Client: The target is a PepSY domain-containing protein from Rhodobacterales: MLKRSVQILALATLIPVAALASSDKPSPDVEAKIRATLTEQGYEVRKVEKEDGEYEAYALKDGQKLEIYMNDKMEIIRIEED

The starting antibody Fv is: VH: QVQLQESGPGLVAPSQSLSITCTVSGFSLTHNFVNWVRQPPGKGLEWLGMISRKGKTIYNSALKSRLSISKDNSKSQVFLKMNSLHTDDTARYYCARRMYKSLKYWGQGTTVTVSS VL: DIVLTQSPASLSASVGETVTITCRASGNIGDYLAWYQQKQGKSPQLLVYYEKYLQDGVPSRFSGSGSGTQYSLKINSLQPDDFGSYYCQHTNYPRTFGGGTKLEIK

Folding the sequences together gives this model.
Amino acid sequence: MLKRSVQILALATLIPVAALASSDKPSPDVEAKIRATLTEQGYEVRKVEKEDGEYEAYALKDGQKLEIYMNDKMEIIRIEED
Amino acid sequence: QVQLQESGPGLVAPSQSLSITCTVSGFSLTHNFVNWVRQPPGKGLEWLGMISRKGKTIYNSALKSRLSISKDNSKSQVFLKMNSLHTDDTARYYCARRMYKSLKYWGQGTTVTVSS
Amino acid sequence: DIVLTQSPASLSASVGETVTITCRASGNIGDYLAWYQQKQGKSPQLLVYYEKYLQDGVPSRFSGSGSGTQYSLKINSLQPDDFGSYYCQHTNYPRTFGGGTKLEIK
Repeated sequence: MLKRSVQILALATLIPVAALASSDKPSPDVEAKIRATLTEQGYEVRKVEKEDGEYEAYALKDGQKLEIYMNDKMEIIRIEED
Repeated sequence: QVQLQESGPGLVAPSQSLSITCTVSGFSLTHNFVNWVRQPPGKGLEWLGMISRKGKTIYNSALKSRLSISKDNSKSQVFLKMNSLHTDDTARYYCARRMYKSLKYWGQGTTVTVSS
Repeated sequence: DIVLTQSPASLSASVGETVTITCRASGNIGDYLAWYQQKQGKSPQLLVYYEKYLQDGVPSRFSGSGSGTQYSLKINSLQPDDFGSYYCQHTNYPRTFGGGTKLEIK
């Protein structure tokens, strides 16, 4: 019996989940909370990202473009103006 | 006002190393990403890599073995080093501040010629 | 890696015409796409970010559109100041540029 059913290890290598988990996007729930919080404060939110350990919201207020950085507790920690 | 200015060697011999300094003002390197881009004469733009707010680097995979990006936050300087130069590395080299995931603020660029 | 293919590579058009430049991605890049204009001898300038938003000072006759793998920059009512080269860029990682489109005004 030369040919045995070798355990198909290729099945374990066909799961590319790690590539999807490395995106610059927050979870949908966190994004929704950030959008709601900032909209309530008068910001027009254009995008929400997560990168380099921080949440980033790209928004406008009073015609000014802003990058708003938030922590895990949904608190604004810094605003960068354009 | 945001400004970036590249300073490089001008002419470099093949097989040597290239070092370019990007001096920035009007923003903090502890709060912003900086990217490097080059453009060979008469050709398109090529992204080289970036350095994050916290000093993490990501490189163009085709050039990764020859590139090193670093910074000195206190001096407001970002450094590009490229080893093992070839004549195809002749280009205008730019640094750029990222905003909105895009390269909004660019330096004027510095030309590096790789020639004997 | 993501490859961006721009077309056409060059284009001649008259003042007042409408032109469209395309950028095709080799994989889905969502809205992580920017457009740049570069005039001869100058640094590139951002025109469009996140696929559709105009950078400040960019005339409303410019517009970006697309999704997935197919993107366009449209320039209505072409002006003499619009000549130059145009580049798309994937703005996530890798941050690949398209090959460029040279726009010449007749």

What is the site like?

Consultant: It is largely acidic strands and loops. Target Glu51, Glu54, Glu56, Glu80 and Asp82 pair with basic VH side chains, while VL tyrosines meet target Arg46, Lys47, Glu49 and Tyr58. All structures and binding effects here are computed predictions, not measurements. Numbering is sequential along each chain, and residues without a VH or VL label are the target's. Each variant is compared with the parent, the best design so far.

Client: What's the likely effect of VH Arg53Val?

Consultant: Likely no real change in predicted binding, so the parent stays. In CDR-H2, arginine forms salt bridges with Glu54 and Glu56 but sits near Arg78. Valine simply rests against Arg78, so relief from repulsion may offset the lost bridges.

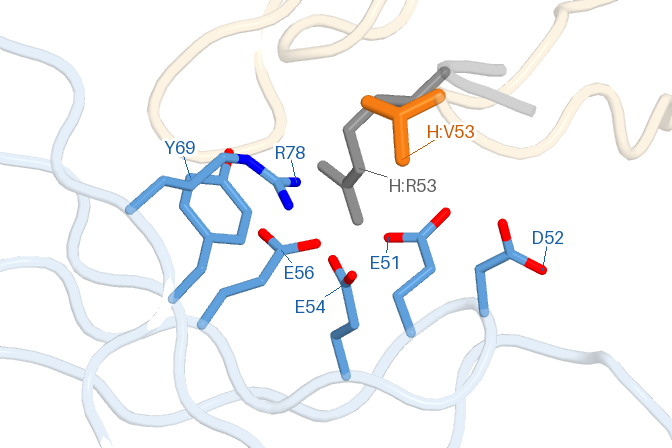
VH Arg53Val near target Glu54, Glu56 and Arg78, with the old side chain gray, the new one orange and target residues blue. These views use one predicted model apiece and draw its polar contacts as dashes; the description keeps to bonds found in a majority of the models.

Client: Does VH Lys101His do anything to binding at all?

Consultant: Yes, it is predicted to weaken it, and is dropped. This CDR-H3 lysine bridges to Asp24 and Glu51, whereas histidine hydrogen-bonds to Glu49 and Glu51. A mostly uncharged ring probably serves this acidic patch less well.

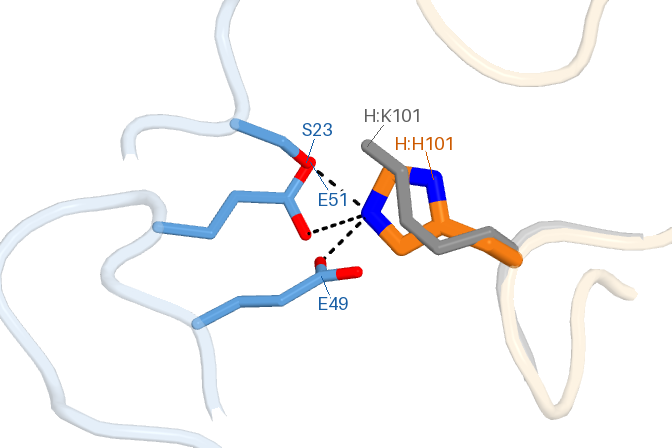
VH Lys101His near target Glu49 and Glu51.

Client: Does VL Asp31Glu with VL Gln55Phe weaken or strengthen the association?

Consultant: It does neither in the model, so the parent stands. The longer CDR-L1 acid keeps Lys47 and reaches Lys25, but approaches the like-charged Glu49. Phenylalanine adds contact with Lys65 and Asp82, while VH Tyr100 and VH Lys104 lose bonds to Asp82. These changes may cancel.

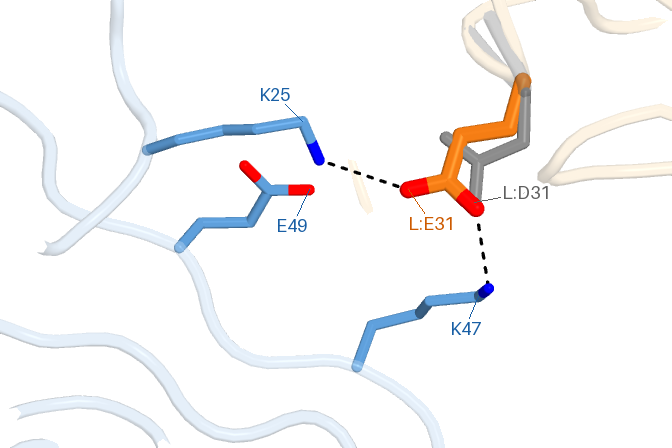
VL Asp31Glu near target Lys25, Lys47 and Glu49.

Client: Does VH Phe33Tyr with VL Tyr53Glu favour binding or disfavour it?

Consultant: Neither, the prediction suggests, and neither is kept. Both rings at VH 33 touch Glu51. The glutamate turns contact with Arg46 into a salt bridge and hydrogen-bonds to Tyr58, but VH hydrogen bonds to Asp52, Glu80 and Asp82 disappear, perhaps offsetting that.

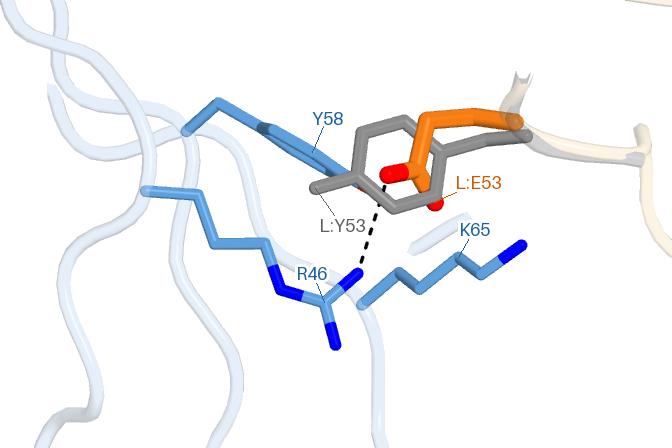
VL Tyr53Glu near target Arg46 and Tyr58.

Client: Characterise the effect of VH Ser52His with VL Tyr32Leu.

Consultant: Neutral: predicted binding is about the same, and the parent remains. Histidine touches Asp52 without serine's hydrogen bond, and leucine hardly reaches Lys25 and Glu49, which the tyrosine contacted. New salt bridges from neighbours, including VH Lys56 to Asp52, may compensate.

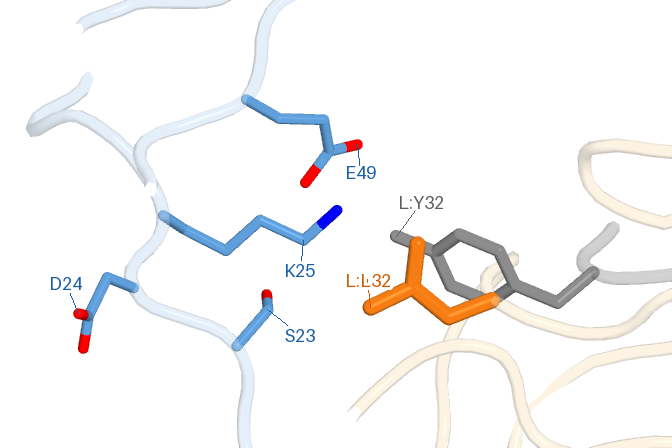
VL Tyr32Leu near target Lys25 and Glu49.

Client: Would VH Ser52Thr hurt the binder's grip?

Consultant: No, binding is expected to hold steady, so serine stays. Threonine preserves the hydrogen bond to Asp52, and its extra contact there brings no evident benefit.

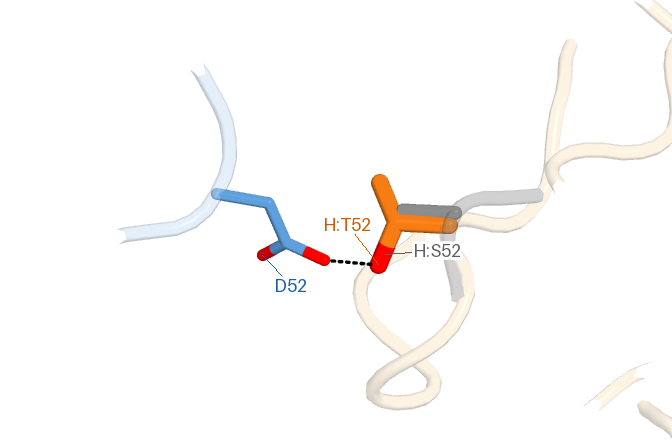
VH Ser52Thr beside target Asp52.

Client: What's the likely effect of VH Tyr100Phe?

Consultant: Likely a gain in predicted binding, and this becomes the parent. The CDR-H3 ring gives up its hydrogen bond to Asp82, keeps its contacts with Tyr58, Glu67 and Asp82, and adds Lys65 and Leu66. Its backbone bond to Glu67 survives. Without the hydroxyl, the ring may settle more snugly against the strand.

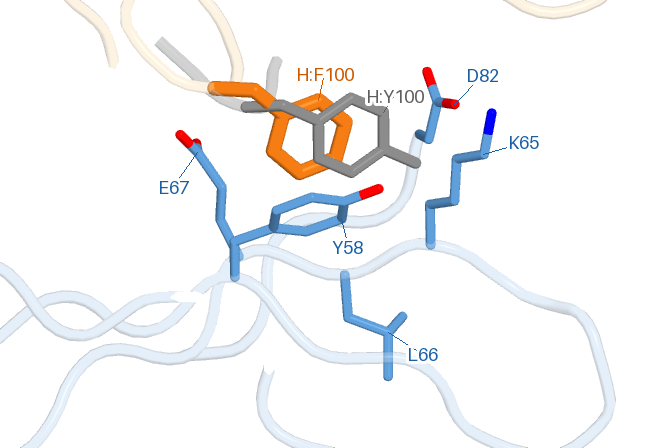
VH Tyr100Phe among target Tyr58, Lys65, Leu66, Glu67 and Asp82.

Client: Does VL Tyr93Asn do anything to binding?

Consultant: Not really, it's predicted to be neutral and isn't kept. This CDR-L3 position loses its hydrogen bond to Glu51, but VL Arg95 gains a salt bridge to that acid, plausibly standing in.

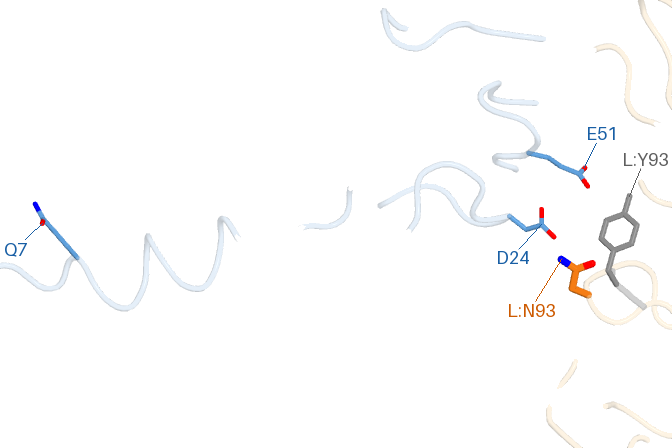
VL Tyr93Asn near target Asp24 and Glu51.

Client: Does VL Tyr50Gln weaken or strengthen the association?

Consultant: It weakens it in the model, so tyrosine stays. The CDR-L2 ring lies against Lys47, Glu49 and Tyr58 and hydrogen-bonds to Glu49. Glutamine keeps only Lys47 and bonds to the Arg46 backbone, while VL Tyr49 also loses Tyr58. A flexible amide seems a poor substitute for that broad ring.

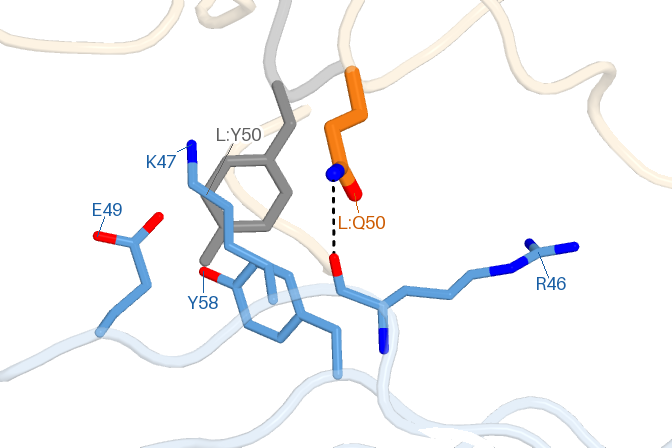
VL Tyr50Gln near target Arg46, Lys47, Glu49 and Tyr58.

Client: Does VL Tyr49Trp favour binding or disfavour it?

Consultant: It disfavours predicted binding and is discarded. This framework tyrosine hydrogen-bonds to Tyr58 and Lys65, whereas tryptophan only grazes Lys65. The larger ring lacks the hydroxyl and may fit poorly.

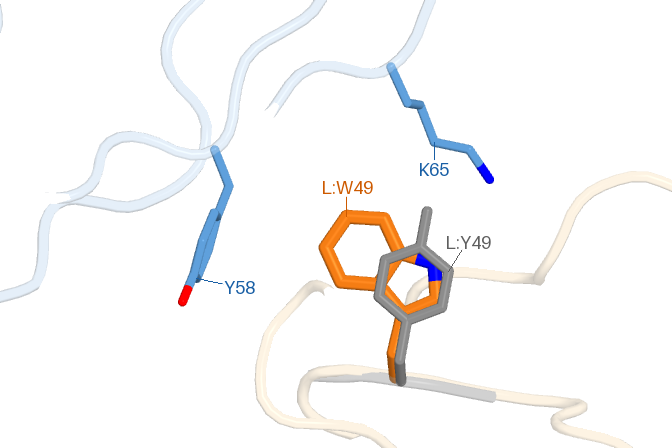
VL Tyr49Trp near target Tyr58 and Lys65.

Client: Characterise the effect of VL Asn92Asp.

Consultant: Favourable: computed binding improves, and the edit joins the parent. This CDR-L3 residue leaves Asp24 to touch Ser22 and hydrogen-bond with Ser23, including its backbone. The new negative charge may steer it away from Asp24 towards better hydrogen-bond donors.

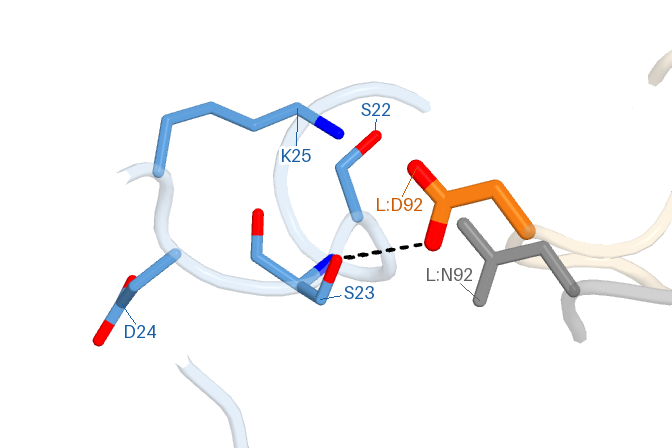
VL Asn92Asp near target Ser22, Ser23, Asp24 and Lys25.

Client: Would VH Arg98Lys with VL Tyr50His hurt the grip?

Consultant: Yes, predicted binding weakens greatly, and both are dropped. Lysine retains arginine's bridges to Glu51 and Glu56. Histidine still touches Lys47 and Tyr58 but loses Glu49, as glutamine did. That makes the Glu49 contact a suspect, though the paired edits prevent assigning blame.

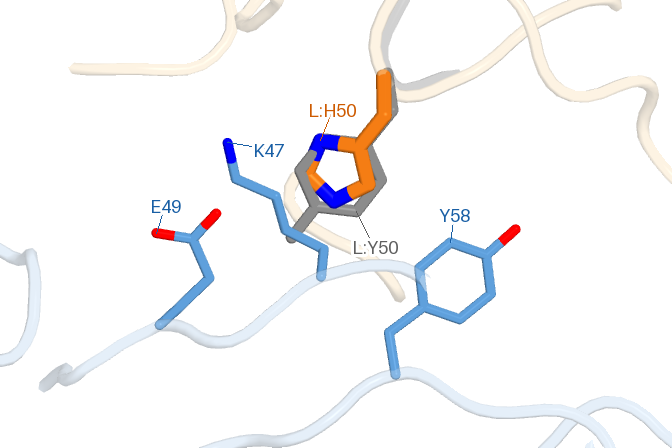
VL Tyr50His near target Lys47, Glu49 and Tyr58.

Client: What's the likely effect of VH Ser52His with VH Lys54Arg?

Consultant: Likely a loss in modelled binding, so the parent stands. Histidine keeps serine's contacts with Asp52, and arginine adds salt bridges to Asp52 and Glu54. However, the backbone at VH 53 and 54 stops bonding to Asp52. Bulkier residues may unsettle the loop, but the contacts don't clearly explain the loss.

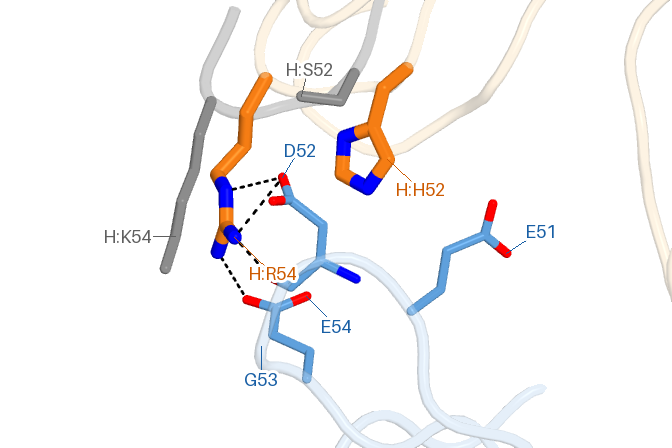
VH Ser52His and VH Lys54Arg near target Asp52 and Glu54.

Client: Does VH Lys54Ser with VH Met99Phe do anything to binding?

Consultant: Yes, the pair is predicted to strengthen it, and both carry forward. Serine hydrogen-bonds to Asp52 with less bulk than lysine. Phenylalanine keeps methionine's contacts with Glu81 and Asp82, leaves Glu80 and reaches Lys65 and Glu67, while VH Phe100 gains Ala59. Broader aromatic packing may help, but either edit could be responsible.

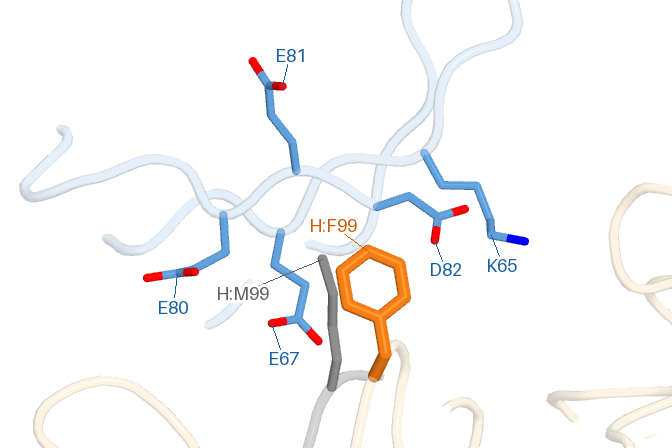
VH Met99Phe near target Lys65, Glu67, Glu80, Glu81 and Asp82.

Client: Does VL Tyr49Glu with VL Gln55Tyr weaken or strengthen the association?

Consultant: It is predicted to weaken it, so neither is kept. In this parent, VL Tyr49 bonds to Arg46 and touches Lys65, and VL Gln55 bonds to Lys65. Their replacements bond to Tyr58 and Asp82, respectively. Losing VL Tyr49 may be the cost, as with tryptophan, though this variant doesn't isolate it.

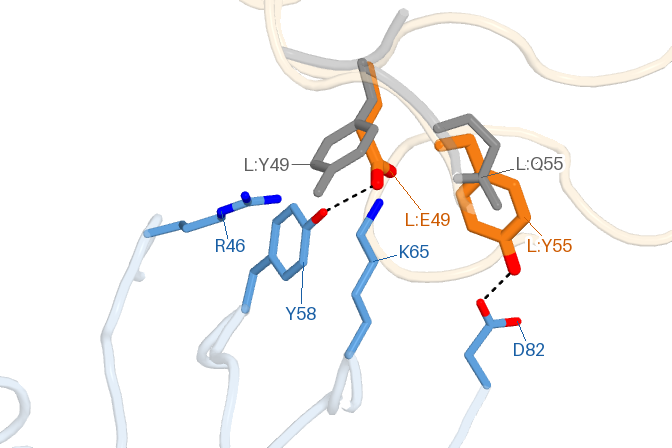
VL Tyr49Glu and VL Gln55Tyr near target Arg46, Tyr58, Lys65 and Asp82.

Client: Which design is best overall?

Consultant: The one carrying VH Lys54Ser, VH Met99Phe, VH Tyr100Phe and VL Asn92Asp, predicted to bind far better than the start: VH: QVQLQESGPGLVAPSQSLSITCTVSGFSLTHNFVNWVRQPPGKGLEWLGMISRSGKTIYNSALKSRLSISKDNSKSQVFLKMNSLHTDDTARYYCARRFFKSLKYWGQGTTVTVSS VL: DIVLTQSPASLSASVGETVTITCRASGNIGDYLAWYQQKQGKSPQLLVYYEKYLQDGVPSRFSGSGSGTQYSLKINSLQPDDFGSYYCQHTDYPRTFGGGTKLEIK

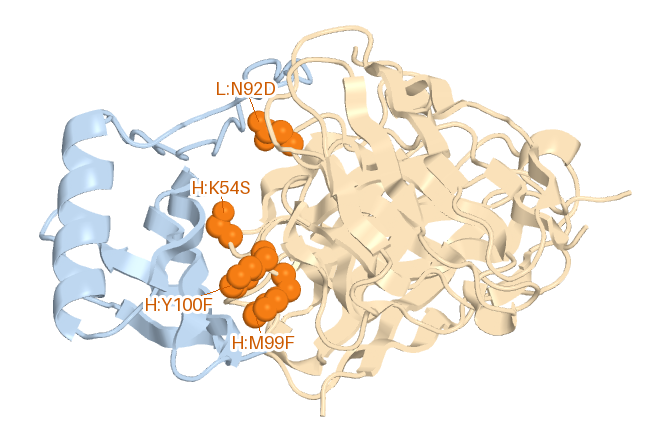
The final complex, with the target pale blue, the binder pale orange and side chains that differ from the start as orange spheres.

Client: What does this target want from a binder?

Consultant: The predictions favour a CDR-H3 combining positive charge with aromatic packing. VH Arg97, VH Arg98 and VH Lys101 meet the acids Glu80, Glu56 and Glu51, while phenylalanine at VH 100, and possibly VH 99, suits the surface around Lys65 and Glu67. They also favour tyrosines at VL 49 and 50, aspartate at VL 92 beside the Ser22 to Lys25 loop and, more tentatively, small hydroxyl side chains at VH 52 and 54 around Asp52.

VH 53 and VL 93 tolerate the substitutions tried. Avoid replacing VL Tyr49 or VL Tyr50, or removing the charge at VH 101. Even on this highly charged surface, an added salt bridge is no guarantee of better predicted binding.